The target is a cyclophilin-like fold protein from Enterococcus.

Target sequence: MIRLRINGTEFHVVLEKNSAVKKLQEILPDTFSMNDLHQNEKYYDLSQKLPTNAQRVGMIEAGDVMLYGNSTLVIFYHSFETSYSYTRIGRIKNEGNLADQLGNGALEVERIH

Starting antibody Fv, with the heavy chain (HC) and light chain (LC) each numbered sequentially: VH: QVQLVQSGAELKKPGASVKLSCKASGYDFTDHAISWVKQATGQGLEWIGEIDPASDDTYYNEKFKGRATLTADKSTSTAYMELRSLRSEDSAVYFCARDERGRGFNIWGTGTTVTVSS VL: DIQMTQSPSSLSASVGDRVTITCKASDHIYGYLAWYQQKPGQAPRLLISGASQLQTGVPSRFSGSGTGKDYTLTISSLQPEDFATYYCQQVGRLPRTFGGGTKVEIK

A model of the two together, with the target as the first chain:
């Protein structure tokens, strides 16, 4: 599990068990900025490539955390159909409206240890 | 510098086939899908299909399925499109382009003109 | 397949005019929308990704907006180099589909 603080709110990411997640936990900075894309997702380009197992997911659900390609970490905050393949990283365990909590702009993210 | 370099112009007769190439440089070829786009003279843009070089997965516009074949050679960082059973309406400029997930096609080849004359 | 209806198909405008081009998707595309500029004899040039994100090197007079099915490209003050054909494209679903294009001509 990874704990993130965003806009004063703590989020828990329940992680998948795979080599991408293992490497991600080693290299993810303690603080990083995420950009907004499509008013659907936040993304962060990692400094290193991760091992991948990209698969078609068909449907994105709000709270999904994915790796696009080998270096782009994505947090989705809306649910929608997709044609892109991702390596699954995890899900935000969240009981609120994630879109309202994250907003439409760039984010500063703090990893809590 | 990221580039897509396309093969030269082709003149074909109806019923023939053509195989176009698109050589990528300046990035890891397996990191991005390559799409192919048709533009007949004075017409709009029409998406033909795409290939993911990492997995060799392909997706085709139904209009071209069965006649178009997309392939990729990782060792030469080159994508190919073969179009079979050519007709006069296949006369067009054919572009390859690199897809940046949700960000559109940010890198384009200069296009290959295919002329099919009866 | 998602149809992209682009309007108008052509327009005449003068330097300095504000130009607005619209693109309507037949189903929600969730901001997976790109805008391209194309001049005769050239490949398309990506102007805007993600409906509103201006590409590096594209002048700030270009802007994009929209959500859901309805998207707009705006040129706030048309310049001589902006006379070209503009295309929208949805990139969220397969097949990827382009709008029919909008030719911007000098008045």
């Amino acid at each position: 599990m990874i704990r993130l603080r965003i806009n004063g709110t703590e989020f828990h990411v329940v992680l998948e068990k795979n080599s991408a997640v293992k490497k991600l936990q080693e290299i993810l900075p303690d603080t990083f900025s995420m950009n907004d894309l499509h008013q659907n997702e936040k993304y962060y380009d990692l400094s290193q490539k991760l091992p991948t197992n990209a698969q078609r997911v068909g449907m994105i659900e709000a709270g999904d955390v994915m790796l696009y390609g080998n270096s782009t970490l994505v947090i989705f905050y809306h649910s929608f159909e997709t044609s892109y393949s991702y390596t699954r990283i995890g899900r935000i365990k969240n009981e609120g409206n994630l879109a309202d909590q994250l907003g439409n702009g760039a984010l500063e993210v703090e990893r809590i240890h | 510098q990221v580039q897509l370099v396309q093969s030269g112009a082709e003149l074909k007769k109806p019923g023939a086939s053509v195989k176009l190439s698109c050589k990528a440089s300046g990035y890891d070829f397996t990191d991005h899908a390559i799409s192919w786009v048709k533009q007949a003279t004075g017409q709009g843009l029409e998406w033909i299909g795409e290939i993911d070089p990492a997995s060799d997965d392909t997706y085709y516009n139904e209009k071209f399925k069965g006649r178009a074949t997309l392939t990729a050679d990782k060792s030469t960082s080159t994508a190919y499109m073969e179009l079979r059973s050519l007709r006069s309406e296949d006369s067009a400029v054919y572009f390859c382009a690199r897809d940046e997930r949700g960000r559109g096609f940010n890198i384009w080849g200069t296009g290959t003109t295919v002329t099919v004359s009866s | 397949d998602i149809q992209m209806t682009q309007s108008p198909s052509s327009l005449s405008a003068s330097v300095g005019d504000r130009v607005t081009i619209t693109c309507k998707a037949s189903d929600h595309i969730y901001g997976y929308l790109a805008w391209y500029q194309q001049k005769p004899g050239q490949a398309p040039r990506l102007l805007i990704s993600g409906a509103s994100q201006l590409q590096t090197g594209v002048p700030s007079r270009f802007s994009g907006s929209g959500t859901g099915k309805d998207y707009t490209l705006t040129i706030s003050s048309l310049q001589p180099e902006d006379f070209a054909t503009y295309y929208c494209q949805q990139v969220g679903r397969l097949p990827r589909t382009f709008g029919g294009g909008t030719k911007v001509e000098i008045k």

All structures and outcomes here are computed rather than measured, so every effect on binding is a prediction.

## Mutant 1: LC Y30W

The LC Y30W mutant is predicted to bind the target better than the starting design. In CDR-L1, LC Tyr30 rests against target Phe80 and forms a backbone hydrogen bond with target Asn40. Tryptophan gives up that bond but spreads across target Asn40, His78 and Phe80. Elsewhere, HC Arg103 gains contact with target Leu37, and HC Asp31 loses its hydrogen bond to target Asn70.

The broader indole ring probably buries enough surface to outweigh the lost bonds. This mutant becomes the incumbent, the best design so far and the base for the next mutation.

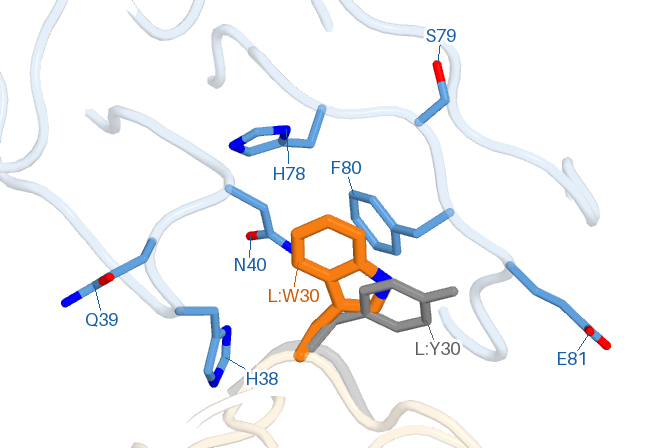
LC Y30W near target Asn40, His78 and Phe80, with the old side chain in gray, the new one in orange and target residues in blue. These views use one predicted model apiece and draw its polar contacts as dashes; some don't hold up in repeat predictions, and the text doesn't count them.

## Mutant 2: HC R101K

After HC R101K, the predicted affinity is lower than the incumbent's. HC Arg101, in CDR-H3, forms a salt bridge with target Glu41 and lies against target Tyr68 and Tyr84. Lysine stays against Tyr68 and adds a backbone hydrogen bond to it, but loses the salt bridge and the Tyr84 contact. LC Tyr32 picks up a hydrogen bond to target Glu41.

Positive charge alone appears insufficient. Arginine's flat guanidinium group can pair with a carboxylate while lying against aromatic rings, which lysine's compact amine does less well. The mutation is dropped.

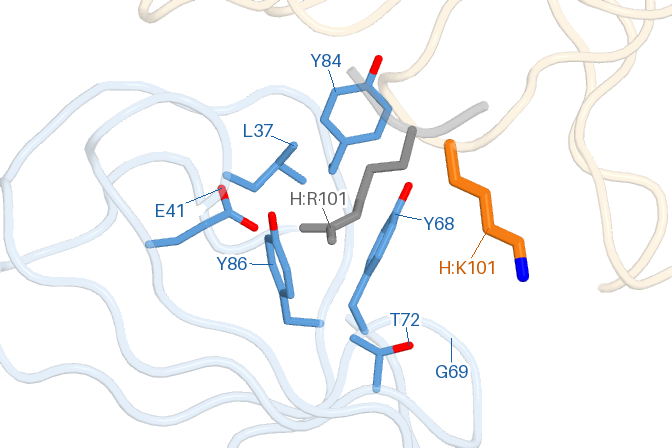
HC R101K with target Glu41, Tyr68, Tyr84 and Tyr86.

## Mutant 3: HC G102K

The mutation HC G102K is made, and the computed outcome is a steep decline in binding. HC Gly102, also in CDR-H3, uses its backbone to hydrogen-bond with target His38 and Tyr84. The lysine mutant cannot be placed reliably on the target, so its contacts are unknown. A plausible reading is that a backbone lying this close to the target leaves no room for a long, charged side chain. The incumbent keeps glycine.

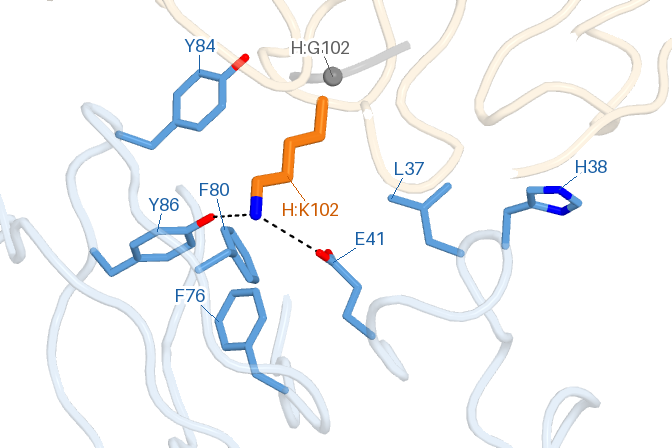
HC G102K with target His38, Glu41 and Tyr84.

## Mutant 4: HC A54L

Should the binder carry HC A54L, its affinity is expected to hold roughly steady. HC Ala54, in CDR-H2, has no consistent contact with the target, and leucine only grazes target Thr52. HC Asp31 regains its hydrogen bond to target Asn70, while LC Gly92 loses its backbone-to-backbone bond with target Ser83.

Hydrophobic bulk generally helps when it is buried, and this position seems too peripheral for that. The mutation is not carried forward.

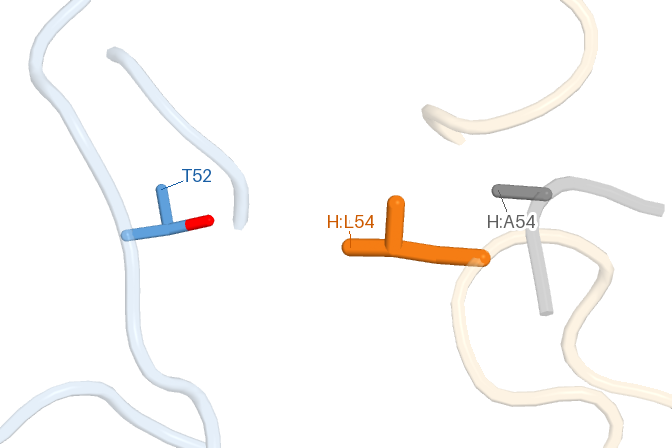
HC A54L with target Thr52.

## Mutant 5: LC V91A

Engineered into the incumbent, LC V91A greatly loosens predicted binding. LC Val91, in CDR-L3, hydrogen-bonds through its backbone to target Tyr84. With alanine, no dependable structure of the complex emerges.

The contact does not explain the loss, since alanine offers the same backbone atoms. Valine's branched side chain may brace the loop that presents them, but that is conjecture. Valine stays.

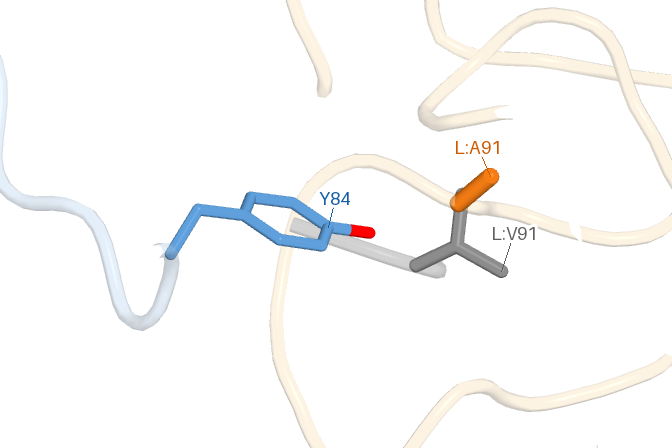
LC V91A with target Tyr84.

## Mutant 6: LC G50S

What LC G50S does is boost predicted binding. LC Gly50, in CDR-L2, only brushes target His38, whereas serine forms a hydrogen bond with it, and no other contact changes.

A hydroxyl can donate or accept a hydrogen bond and takes little space, so it probably bridges the gap to the histidine without displacing its neighbors. The new incumbent carries LC Y30W and LC G50S.

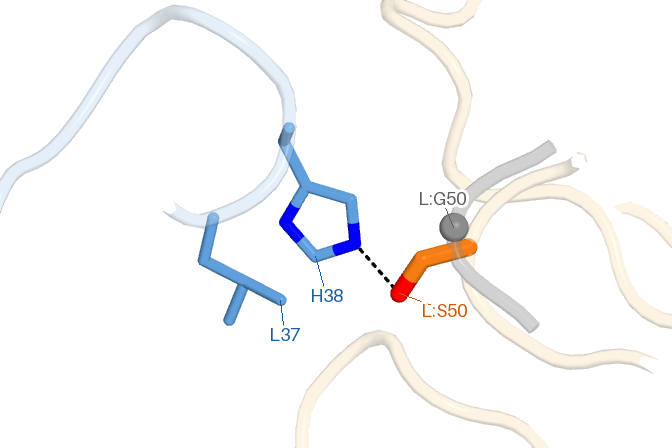
LC G50S with target Leu37 and His38.

## Mutant 7: HC G102K

With LC Ser50 now present, the HC G102K mutant is predicted to be a far worse binder than the incumbent. The glycine backbone still bonds to target His38 and Tyr84 in the incumbent, and lysine again leaves the binding geometry unresolved. The added light-chain bond to His38 apparently cannot offset the presumed crowding, and the mutation is discarded.

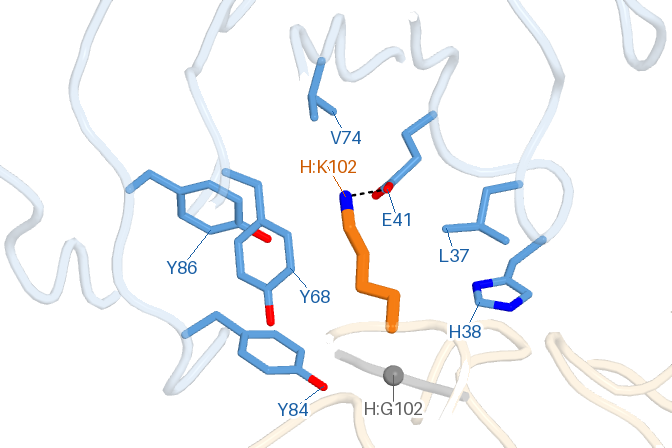
HC G102K with target His38, Tyr68, Val74 and Tyr84.

## Mutant 8: LC Y32H

After LC Y32H, the computed affinity is much lower. LC Tyr32, in CDR-L1, nestles among target His38, Phe80 and Tyr84. The histidine mutant yields no trustworthy bound arrangement from which to read new contacts.

Histidine is aromatic too, but it is smaller and more polar, and it may fill this cluster of rings poorly. The incumbent retains tyrosine.

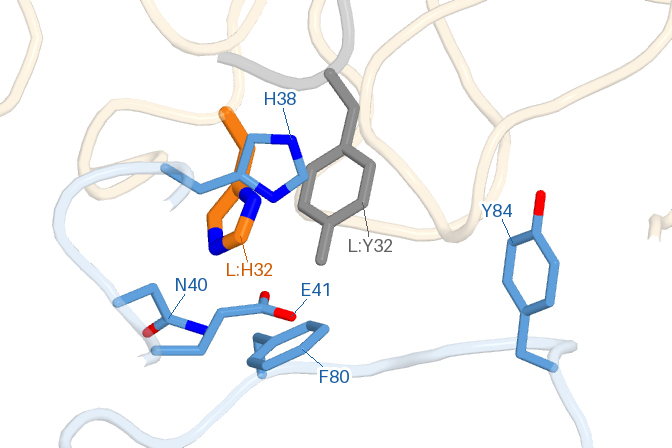
LC Y32H with target His38, Phe80 and Tyr84.

## Mutant 9: HC G102S

The binder receives HC G102S, and the predicted result is a large decline in binding. The mutant's position on the target is uncertain, as is the fate of glycine's backbone bonds to target His38 and Tyr84.

Serine is small and neutral, so lysine's length and charge are unlikely to be the whole problem here. There may be little room for any side chain, or the loop may need backbone angles that only glycine adopts easily. The incumbent stands.

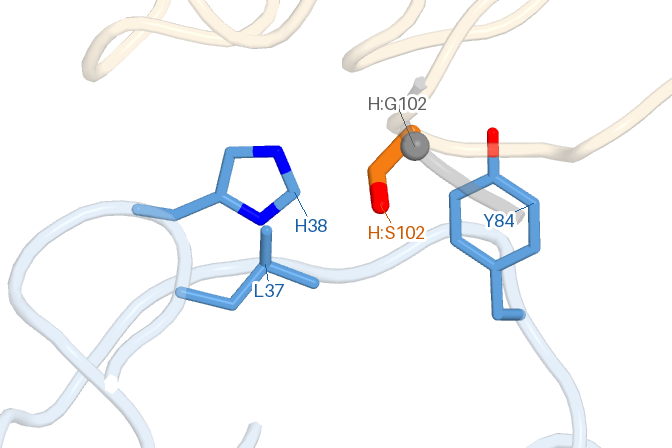
HC G102S laid onto the incumbent's pose, with target Leu37, His38 and Tyr84.

## Mutant 10: LC S50F

Should the binder carry LC S50F, its affinity is expected to fall sharply. Serine's hydrogen bond to target His38 gives way to a backbone bond with the same residue, and the phenyl ring leans on target Leu37. Elsewhere, HC Arg101 loses its salt bridge to target Glu41 and its contact with target Tyr84, and HC Asp28 loses its salt bridge to target Lys49. Hydrogen bonds appear between HC Arg101 and target Tyr68, through backbone, and between LC Tyr32 and target Glu41.

The ring probably makes room for itself by shifting the interface, gaining local contact at the heavy chain's expense. Serine is kept.

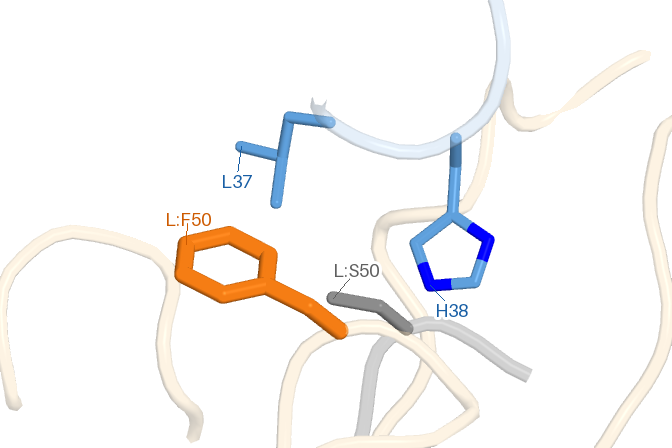
LC S50F with target Leu37 and His38.

## Mutant 11: HC R101M

Introduced into the incumbent, HC R101M loosens modeled binding. Here arginine pairs with target Glu41, lies against target Tyr68, Tyr84 and Tyr86, and hydrogen-bonds to Tyr86. Methionine instead settles among target Leu37, Tyr43, Tyr68 and Thr72. LC Tyr32 gains a hydrogen bond to target Glu41, but HC Gly102 loses its backbone bond to target Tyr84.

Methionine and lysine both forfeit the salt bridge and the Tyr84 contact, which suggests that these matter more than the contacts replacing them. Arginine remains.

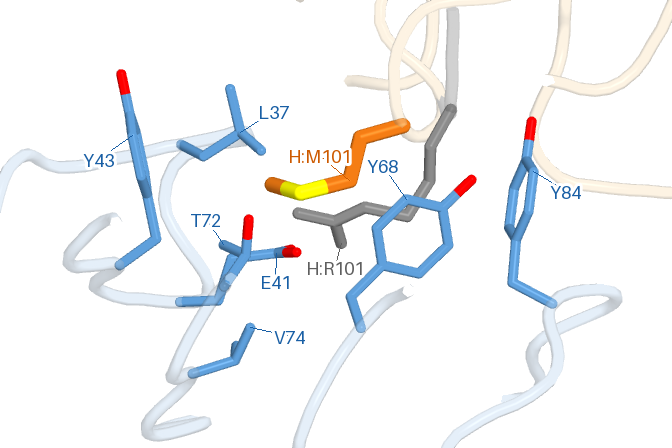
HC R101M with target Leu37, Glu41, Tyr43, Tyr68, Thr72 and Tyr84.

## Mutant 12: LC W30M

The effect of LC W30M is to reduce predicted binding. Where tryptophan covers target Asn40, His78 and Phe80, methionine reaches only Phe80. Nearby, LC Tyr32 gains a hydrogen bond to target Asn40 and loses its own contact with Phe80.

Tryptophan has now outperformed both tyrosine and methionine, consistent with a patch that rewards a broad, rigid ring. It stays in the incumbent.

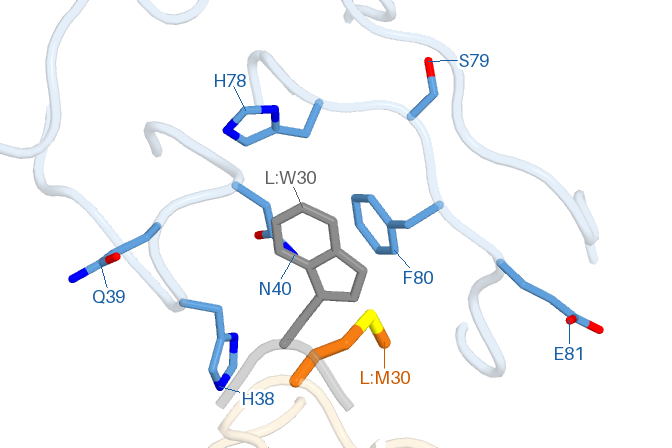
LC W30M with target Asn40, His78 and Phe80.

## Mutant 13: HC D99E

The HC D99E mutant is predicted to be a better binder than the incumbent. HC Asp99, in CDR-H3, scarcely reaches target Tyr84, while glutamate forms a hydrogen bond with it. LC Tyr32 loses its contact with target Phe80.

The charge is unchanged, so the gain most likely comes from reach: an extra methylene group brings the carboxylate within bonding distance. HC D99E joins LC Y30W and LC G50S in the incumbent.

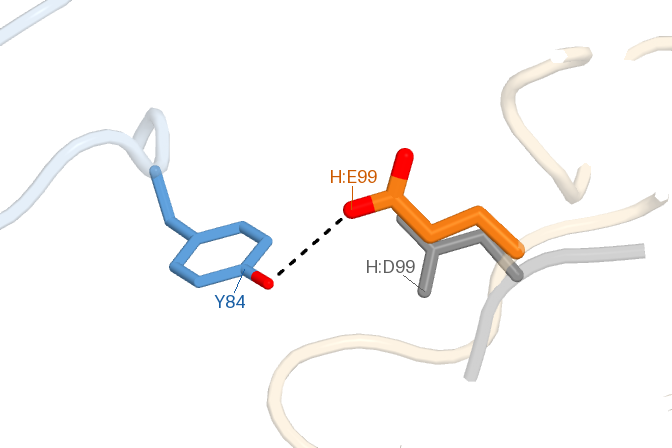
HC D99E with target Tyr84.

## Mutant 14: LC Y32V

After LC Y32V, the modeled affinity is far lower. In the incumbent, LC Tyr32 lies against target His38 and Tyr84. Valine keeps the His38 contact but no longer meets Tyr84.

Neither a smaller polar ring nor a short hydrophobic branch substitutes for tyrosine, which suggests that the position needs a large ring to span these target residues. The mutation is dropped.

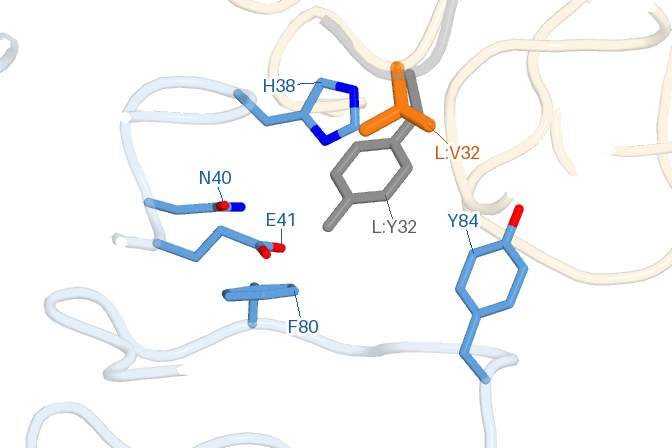
LC Y32V with target His38, Phe80 and Tyr84.

## Mutant 15: HC G102S

HC G102S is made with HC Glu99 now in place, and the computed outcome is a decline in binding. Serine presses against target Tyr84 but lacks glycine's backbone bonds to target His38 and Tyr84. HC Glu99 also gains packing against Tyr84, while HC Arg101 loses its contacts with target Tyr84 and Tyr86, including the hydrogen bond to the latter.

The penalty is milder than serine's earlier one, but the contacts support the idea that even a small side chain distorts this stretch of CDR-H3. Glycine is retained.

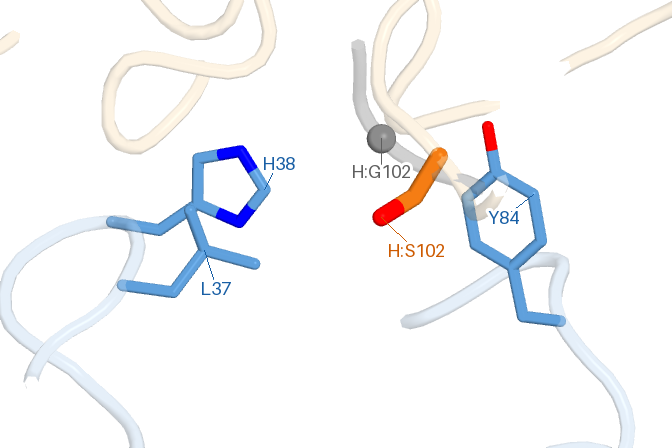
HC G102S with target Leu37, His38 and Tyr84.

## The final design and the target's preferences

The best design overall is mutant 13, which carries LC Y30W, LC G50S and HC D99E. It is predicted to bind far better than the starting design, and its interface is modeled with confidence.

Final sequence: VH: QVQLVQSGAELKKPGASVKLSCKASGYDFTDHAISWVKQATGQGLEWIGEIDPASDDTYYNEKFKGRATLTADKSTSTAYMELRSLRSEDSAVYFCAREERGRGFNIWGTGTTVTVSS VL: DIQMTQSPSSLSASVGDRVTITCKASDHIWGYLAWYQQKPGQAPRLLISSASQLQTGVPSRFSGSGTGKDYTLTISSLQPEDFATYYCQQVGRLPRTFGGGTKVEIK

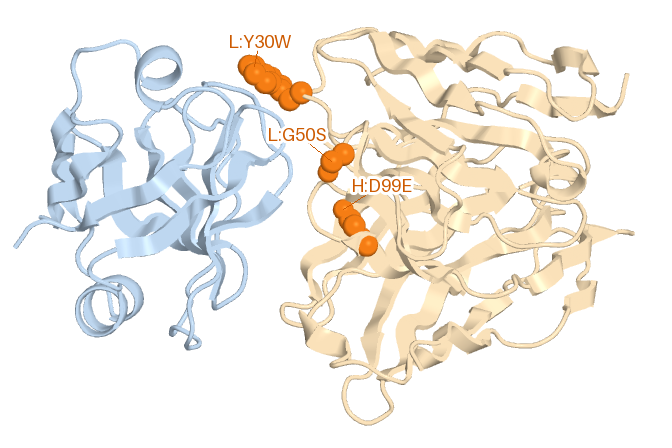
The whole final complex, with the target in pale blue, the binder in pale orange and the side chains that differ from the start as orange spheres.

The predictions favor a binder that surrounds target Tyr84 and His38. In CDR-H3, that means glutamate at HC 99 to reach Tyr84, arginine at HC 101 to pair with target Glu41 among the tyrosine rings, and glycine at HC 102 to bond through its backbone. In the light chain, they favor a broad tryptophan ring at LC 30, tyrosine at LC 32, a small hydrogen-bonding serine at LC 50, and valine over alanine at LC 91.

Other contacts go untested by mutation: HC Tyr59 meets target Arg56, LC Arg93 pairs with target Glu81, and LC Gly92, Leu94 and Arg96 gather around target Ser83.

The predictions are indifferent to leucine at HC 54. They disfavor adding a side chain at HC 102, a bulky ring at LC 50, smaller residues at LC 30 or LC 32, and replacements for HC Arg101 that keep only its charge or its ability to pack.